Mutating a minibinder against a Nocardia AMP-binding protein

The target was an AMP-binding protein from Nocardia, or possibly a single domain of it. Its site was a broad surface of helices, strands and loops, where hydrophobic side chains lay among charged residues and exposed backbone.

Target sequence: VLAPGERELVLHEWSTPGTIVPEVTLVEVIATQARTRPDAVAIRFGDTSLTFGQLQSRANQVARALIAQGAGPESLVAVAMPRTEELPVALLGVLTAGAAYLPIDTTYPVQRLEFMLEDAAPVCVLSTAELRDGLPAGGWPVVVLADAQEYSDASVGDADRVAPLRPDNLAYVIYTS

Starting binder, 63 residues: MLKKKVFRKSKHSDRRYKKNDNIFLLPFPFNGRIIAIVFQLKDGQLTLLAFVEFDEDDLEIEE

Predicted starting complex, target first:
Amino acid sequence: VLAPGERELVLHEWSTPGTIVPEVTLVEVIATQARTRPDAVAIRFGDTSLTFGQLQSRANQVARALIAQGAGPESLVAVAMPRTEELPVALLGVLTAGAAYLPIDTTYPVQRLEFMLEDAAPVCVLSTAELRDGLPAGGWPVVVLADAQEYSDASVGDADRVAPLRPDNLAYVIYTS
Amino acid sequence: MLKKKVFRKSKHSDRRYKKNDNIFLLPFPFNGRIIAIVFQLKDGQLTLLAFVEFDEDDLEIEE
């Protein structure tokens, strides 16, 4: 939770197009941290933490599972994850694959979920064993986050991706009321 | 009526003035709110700042 002044700063940055422009992508920054500071804490969630090395390793495995499903630049992966340390792993995995994420909440009315999935046409849904029963019956393959650990954690580059990653590729898509 | 908002990974800004350290956000909706994972890059080191909750109205910044 941010201090009051910090919340307003983050909102201002997000609401002011072109005032603050990141010079590098988050995927690139995380990879650099994992190489130079692998033991530094990257994510802290309650009593759980992940170092940059651990985060990068997990993200690489997720990315490879998603690439195996055909995910890559300009495709979408729907993400249905709980609010735990697994969420940043899942999101970074999608971005590392070169794909964009479509975040979904399984507590939404089923008609809203069906519309979002039909309109966005994701390659697959990345979720957990626990949350998959809340997804619409529909014909989108489901990748379970835990199953991604069967994949290599080696660095993911353009040779691994279905297509080269470009700076102007999609990052994420959000639906609002 | 749902509105679809599309965001891209990185864009060049050839003349823009930077006022803050690099901030990265990963938004994720929750019960009519948006949470965002917020990172800050400062002096070459990335730090997780917070999980921040917004109203959907706050999302008008990236269309």

All structures and binding changes here were computed from a model's assessment of each interface, and none was measured. Each mutant was made from the best design so far, the incumbent, and compared with it. Mutations were always in the binder, and residues of the target are identified as such.

The first mutant combined Asn20 to Ile, Pro27 to Gly and Glu53 to Leu: a large predicted impairment. The model could no longer place the binder reliably. Pro27, in the second strand, had rested against target Tyr172 and Ile174 while its backbone hydrogen-bonded to target Tyr101, so flexible glycine may have loosened an anchor. Glu53 had made a backbone hydrogen bond to target Arg7, and Asn20 had no stable partner.

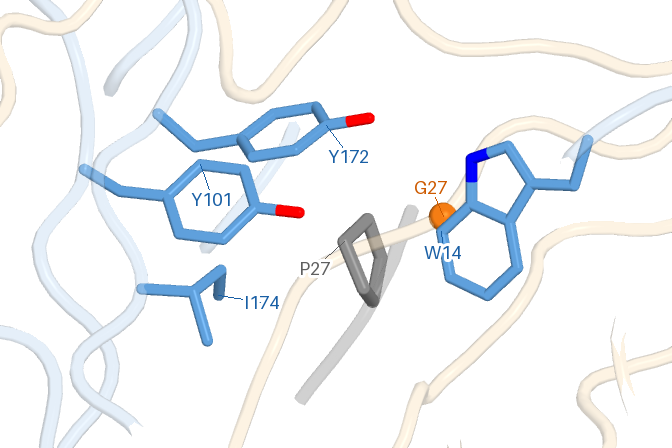
Pro27 to Gly laid onto the earlier pose near target Tyr101, Tyr172 and Ile174, with the old side chain gray, the new one orange and target residues blue. The close-ups each come from a single predicted structure, whose polar contacts are dashed; only those that persist from model to model count as bonds in the text.

Lys4 to Gly, Phe7 to Arg and Leu26 to Ala rendered the binder far less potent in the prediction, with no dependable pose. In the first strand, Lys4 had formed a salt bridge with target Asp119, and Phe7 had lain against target Tyr172 and Ile174. Binder Leu26 had met target Leu26 and Leu91. Trimming two side chains and putting a charge on a hydrophobic patch could each have contributed.

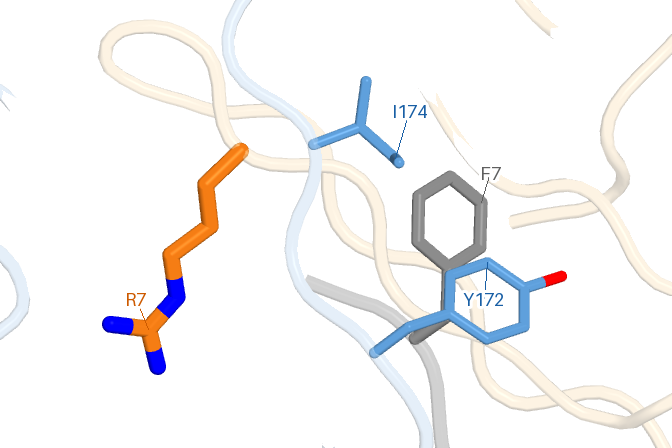
Phe7 to Arg laid onto the earlier pose, beside target Tyr172 and Ile174.

Per the model, Leu26 to Gln, Phe51 to Met and Ile61 to Glu probably lowered affinity sharply. No convincing complex emerged. Polar groups replaced the hydrocarbon that binder Leu26 had offered to target leucines and Ile61 to target Trp14, plausibly making burial costly. The ring that Phe51 had set against target Phe45 also disappeared.

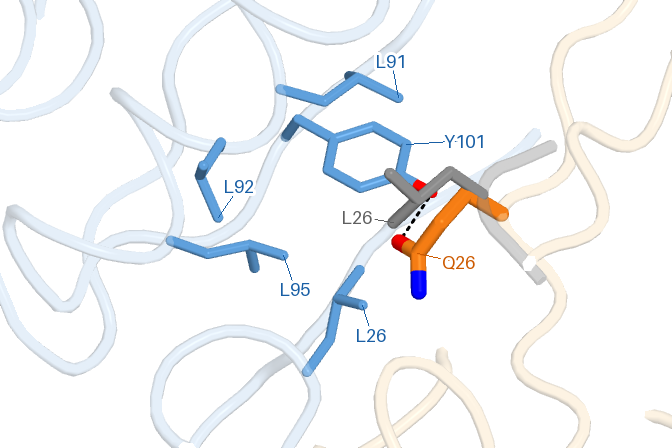
Leu26 to Gln among target Leu26, Leu91, Leu92 and Leu95.

With Lys3 to Gly and Phe7 to Met, the target was predicted to be held about as tightly, and the incumbent stayed. The pose shifted: Met7 met target Val173, while binder Arg8 and Ser10 formed new backbone bonds with target Ile174 and Ala171. The first strand apparently slid into another pairing, which may have offset the backbone bonds lost at both mutated positions.

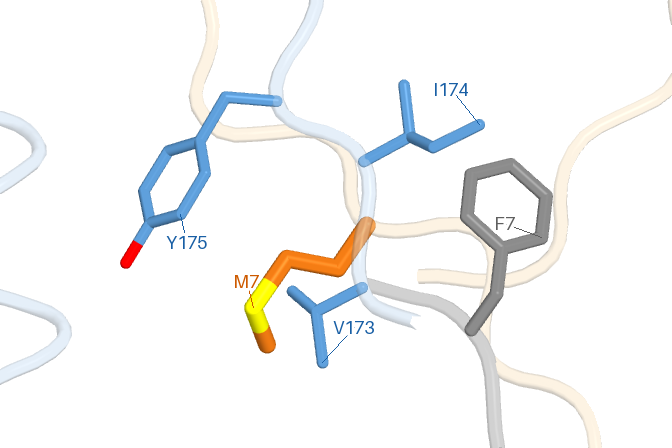
Phe7 to Met near target Val173, Ile174 and Tyr175, with the old binder laid onto the new pose.

Incorporating Lys18 to Glu, Phe28 to Tyr and Asp58 to Glu left modelled affinity about level, and none was kept. Tyr28 preserved the second strand's packing and added hydrogen bonds to the backbone of target Val79, Met81 and Ile104, perhaps only repaying the cost of burying a hydroxyl. Glu58 retained the salt bridge to target Arg7 but lost target Leu11, and Glu18 had no lasting contact.

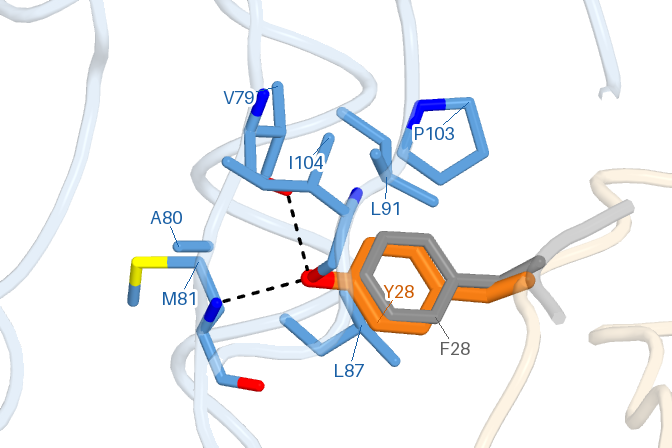
Phe28 to Tyr with target Val79, Met81, Leu87, Leu91, Pro103 and Ile104.

Next came Leu2 to Ile, Lys4 to Tyr and Leu46 to His: a severe computed impairment. The binder's placement became uncertain. Leu46, in the fourth strand, had nestled among target Val29, Ile30, Gln33 and Phe52, a mostly nonpolar pocket that may suit histidine poorly. The other mutations reshaped the side chain facing target Phe115 and Met116 and removed the charge paired with target Asp119.

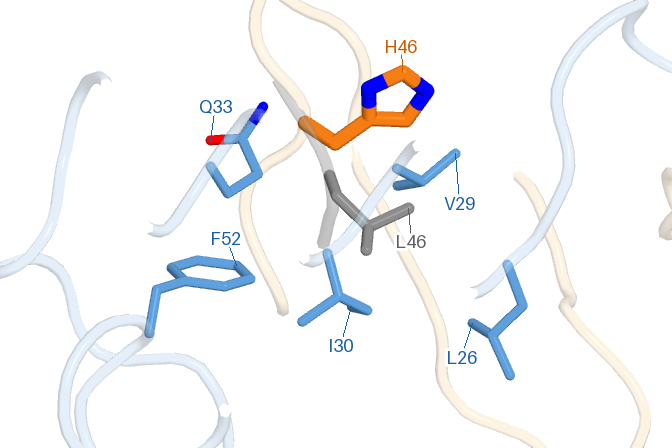
Leu46 to His among target Val29, Ile30, Gln33 and Phe52.

Phe24 to Ile, Phe28 to Tyr and Phe39 to Leu were predicted to make the binder much less potent, and its pose was unresolved. Phe24 had covered target Leu26 and Val29, and Phe39, in the third strand, target Leu26 and Ile43. Since Tyr28 had been tolerated earlier, shrinking the two rings around the same target leucine seemed the likelier cause.

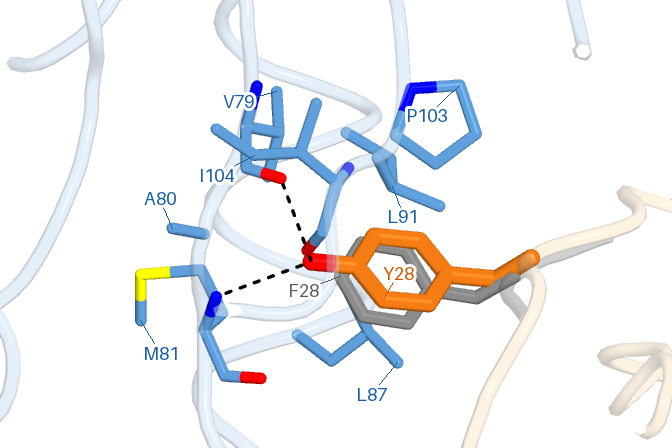
Phe28 to Tyr surrounded by target Val79, Leu87, Leu91 and Pro103.

According to the model, Lys9 to Val, Ala50 to Phe and Phe51 to Val probably made little difference to affinity, so the incumbent stood. Val9, in a loop, kept the backbone bond to target Asn169, and Phe50 met target Leu2 as alanine had. Val51 gave up target Phe45, a loss that new packing by binder Val6 and Phe30 may have balanced.

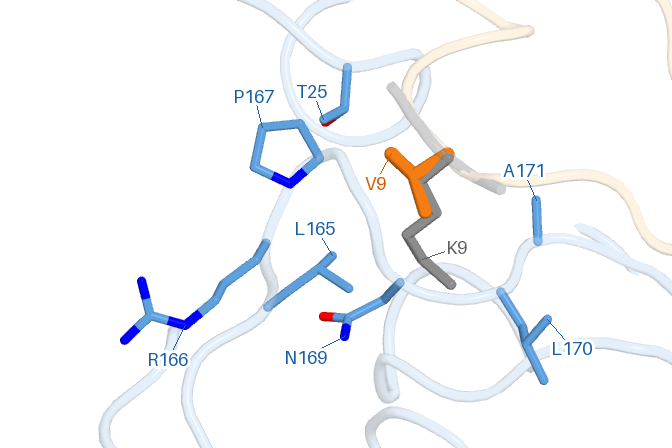
Lys9 to Val near target Thr25, Pro167, Asn169 and Ala171.

With Phe24 to Leu and Leu46 to Phe, the expected hold on the target was far weaker. The model found no trustworthy arrangement. Both original residues had leaned on the target helix at Val29. Both replacements were still hydrophobic, which suggested that shape mattered along this helix as well as greasiness.

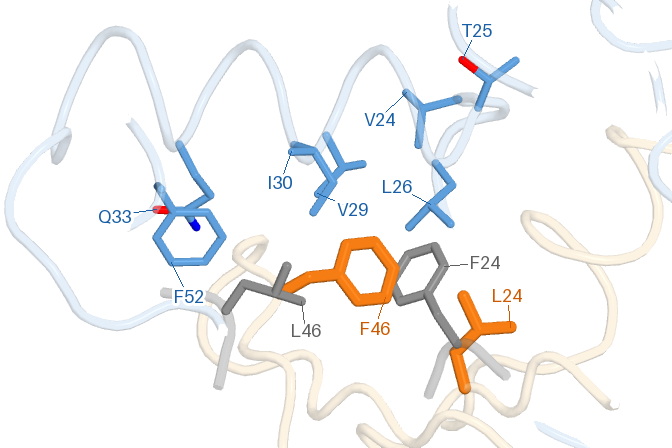
Leu46 to Phe and Phe24 to Leu against target Leu26, Val29, Ile30 and Phe52.

Introducing Lys19 to Tyr and Phe24 to Tyr did not appreciably alter predicted affinity, and neither was carried forward. Tyr24 kept the ring against target Leu26 and Val29 and added a hydrogen bond to the backbone of target Val24. Loop residue Lys19 had only grazed the target, and Tyr19 found no regular partner.

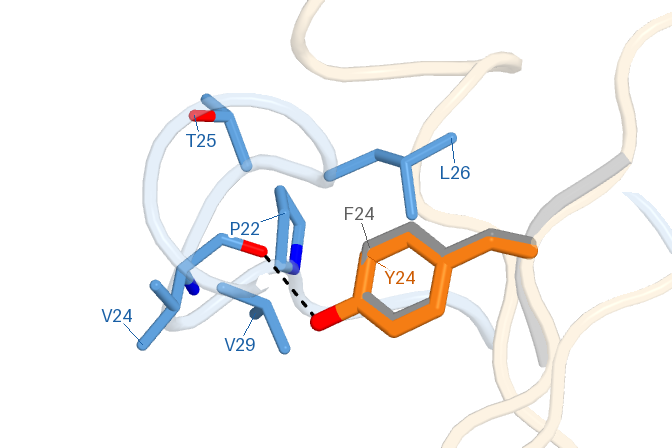
Phe24 to Tyr beside target Val24, Thr25, Leu26 and Val29.

Another mutant carried Phe24 to Glu, Leu25 to Ile and Glu56 to Ala: a probable impairment in the model. It had no well-defined pose. Glu24 put a charge where a ring had covered nonpolar residues, a plausible liability. However, Leu25 had touched target Trp14 and Glu56 had hydrogen-bonded to target Ser177, so the cause could have been shared.

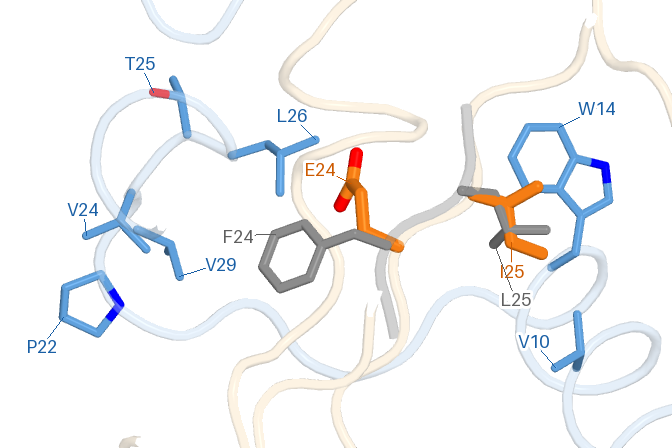
Phe24 to Glu and Leu25 to Ile near target Trp14, Leu26 and Val29.

Arg16 to Asn and Leu48 to Phe rendered the binder more potent in the prediction, and this mutant became the incumbent. Arg16 had merely brushed a target loop, whereas Asn16 hydrogen-bonded to target Tyr172. In the fourth strand, the larger Phe48 kept target Ile43 and reached target Arg44. Either could have helped, as could a new contact between binder Leu59 and target Ile174.

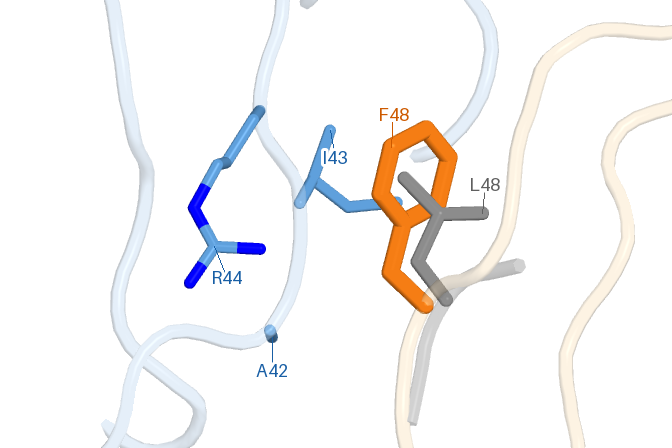
Leu48 to Phe against target Ala42, Ile43 and Arg44.

Per the model, Phe24 to Asn, Phe30 to Gly and Phe48 to Ile probably cut affinity greatly. The binder could not be positioned with confidence. The rings had covered separate patches, at target Val24 through Leu26, at target Arg83, and at target Ile43 and Arg44. Removing them together presumably sacrificed too much packing.

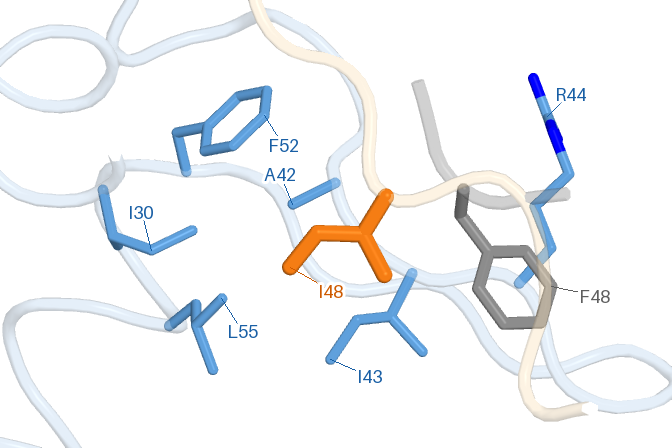
Phe48 to Ile near target Ile30, Ile43, Arg44 and Phe52.

Adopting Leu26 to Ile and Phe48 to Tyr was expected to leave the target held about equally tightly, and the incumbent remained. In a shifted pose, Ile26 kept target Tyr101 but traded target Leu26 and Leu91 for Leu95, while Tyr48 lost regular contact. New packing by binder Pro29 and Ile37 may have compensated.

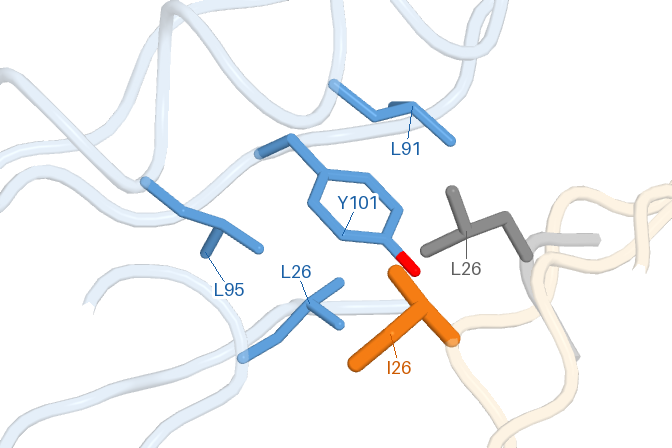
Leu26 to Ile among target Leu26, Leu91, Leu95 and Tyr101.

Incorporating Lys9 to Leu, Asp21 to Ala and Ile35 to Asn boosted predicted affinity, giving a new incumbent. Leu9 lay against the nonpolar target residues Leu165, Pro167 and Ala171 and kept the backbone bond to target Asn169. Ala21 came lightly against target Val21, and Asn35, in the third strand, replaced packing against target Arg83 with a hydrogen bond. Each made chemical sense, but none was tested alone.

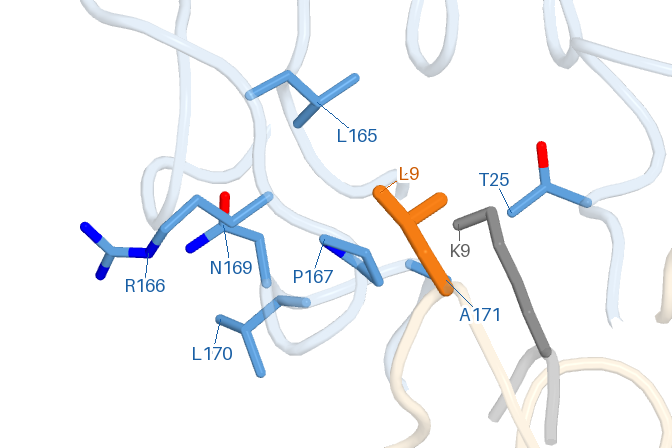
Lys9 to Leu beside target Leu165, Pro167, Asn169 and Ala171.

Then came Ser10 to Gly, Phe24 to Tyr and Glu62 to Phe: a probable improvement in the model, and all were carried forward. Gly10 kept the backbone pairing with target Pro167, and neighboring Leu9 gained one, perhaps because glycine let the loop adjust. Tyr24 again bonded to the backbone of target Val24, though it had earlier appeared in a neutral mutant. Position 62 made no stable contact before or after.

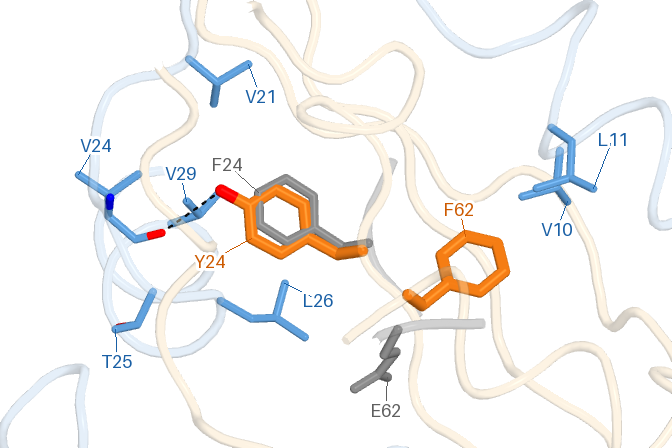
Phe24 to Tyr and Glu62 to Phe, with target Val10, Leu11, Val24 and Leu26.

Lys4 to Glu, Lys5 to Asn and Phe30 to Met left the binder far less potent than the incumbent, as modelled. Glu4 lost target Val173 and Tyr175, and position 5 switched its backbone pairing from target Ile174 to Thr176. In the shifted pose, binder Leu2 left target Arg112, Phe115 and Met116. Met30 still met target Arg83, so the displaced first strand seemed the likelier cause.

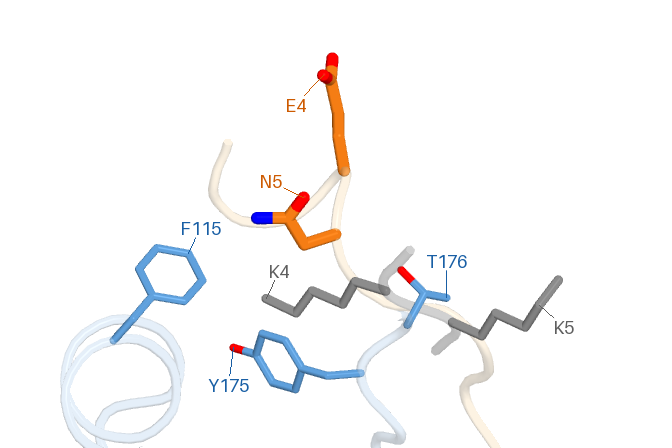
Lys5 to Asn and Lys4 to Glu near target Phe115, Tyr175 and Thr176, with the old binder laid onto the new pose.

The model indicated that Lys3 to Glu, Glu53 to Leu and Leu59 to Gln probably lowered affinity steeply. Glu3 kept its backbone bond to target Thr176, and position 53 remained marginal. In the binder's helix, polar Gln59 lost the contact with target Ile174, and the pose moved. That loss may have contributed, but the local contacts did not fully explain so large a drop.

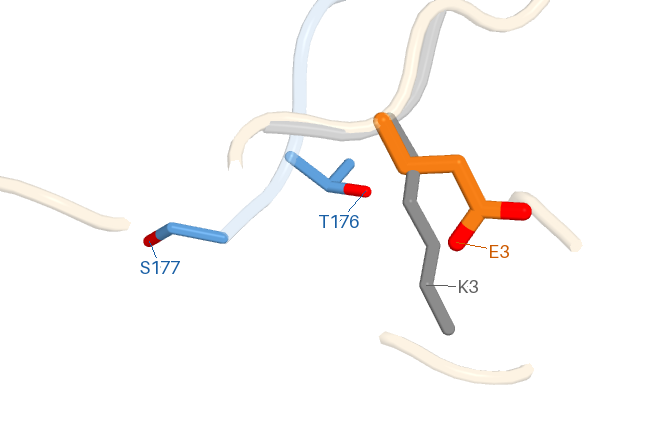
Lys3 to Glu beside target Thr176 and Ser177.

With Lys18 to Glu and Phe30 to Glu, the predicted grip on the target was about the same, and the incumbent was retained. Glu30 stayed against target Arg83 and added a salt bridge, so charge pairing apparently could stand in for the ring. Glu18 only skimmed target Thr16 and Gly18.

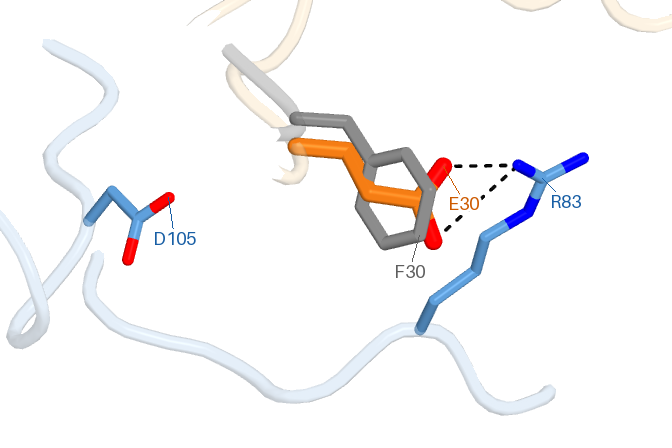
Phe30 to Glu near target Arg83 and Asp105.

The best design carried Lys9 to Leu, Ser10 to Gly, Arg16 to Asn, Asp21 to Ala, Phe24 to Tyr, Ile35 to Asn, Leu48 to Phe and Glu62 to Phe. It was predicted to bind far better than the start, with a confidently modelled interface, although the hydrogen bonds first seen at Asn16 and Asn35 were no longer among its steady contacts.

Best sequence: MLKKKVFRLGKHSDRNYKKNANIYLLPFPFNGRINAIVFQLKDGQLTFLAFVEFDEDDLEIFE

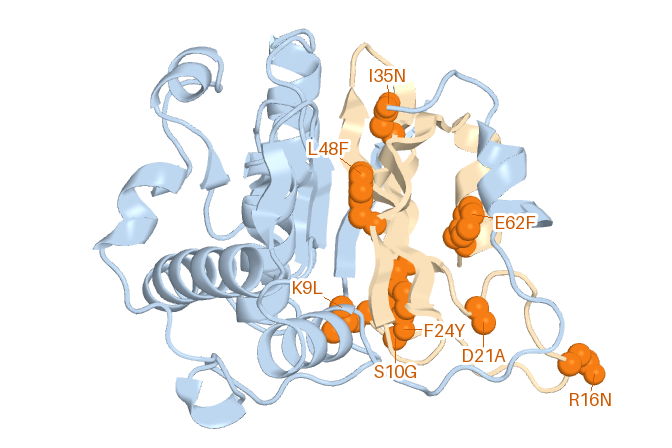
The whole final complex, with the target pale blue, the binder pale orange and side chains that differ from the start as orange spheres.

Overall, the predictions favored a binder whose first strand and following loop paired with the target backbone from Pro167 to Thr176. Along it, binder Leu2 lay against target Phe115 and Met116, Phe7 against target Tyr172 and Ile174, and nonpolar Leu9 against target Leu165. Every mutant replacing Lys4 fared much worse, yet the best design lacked its salt bridge, suggesting that its packing against target Val173 and Tyr175 mattered more.

The predictions also favored well-fitted hydrophobic side chains across the other strands: an aromatic ring at position 24, leucine or isoleucine at 26, proline at 27, phenylalanine at 39, leucine at 46, and rings at 28 and 48. Leu59 added nonpolar contact from the helix. Polar groups were accommodated where they had partners, as with binder Arg8 at target Glu74, an acid at 58 facing target Arg7, or Glu30 at target Arg83, but extra hydrogen bonds did not guarantee a gain. The changes to avoid were nonaromatic residues at 24, a charge at 4 of the opposite sign, polar or very small residues over hydrophobic patches, and rings at 46. Because every mutant combined mutations, these preferences remained inferences about individual positions.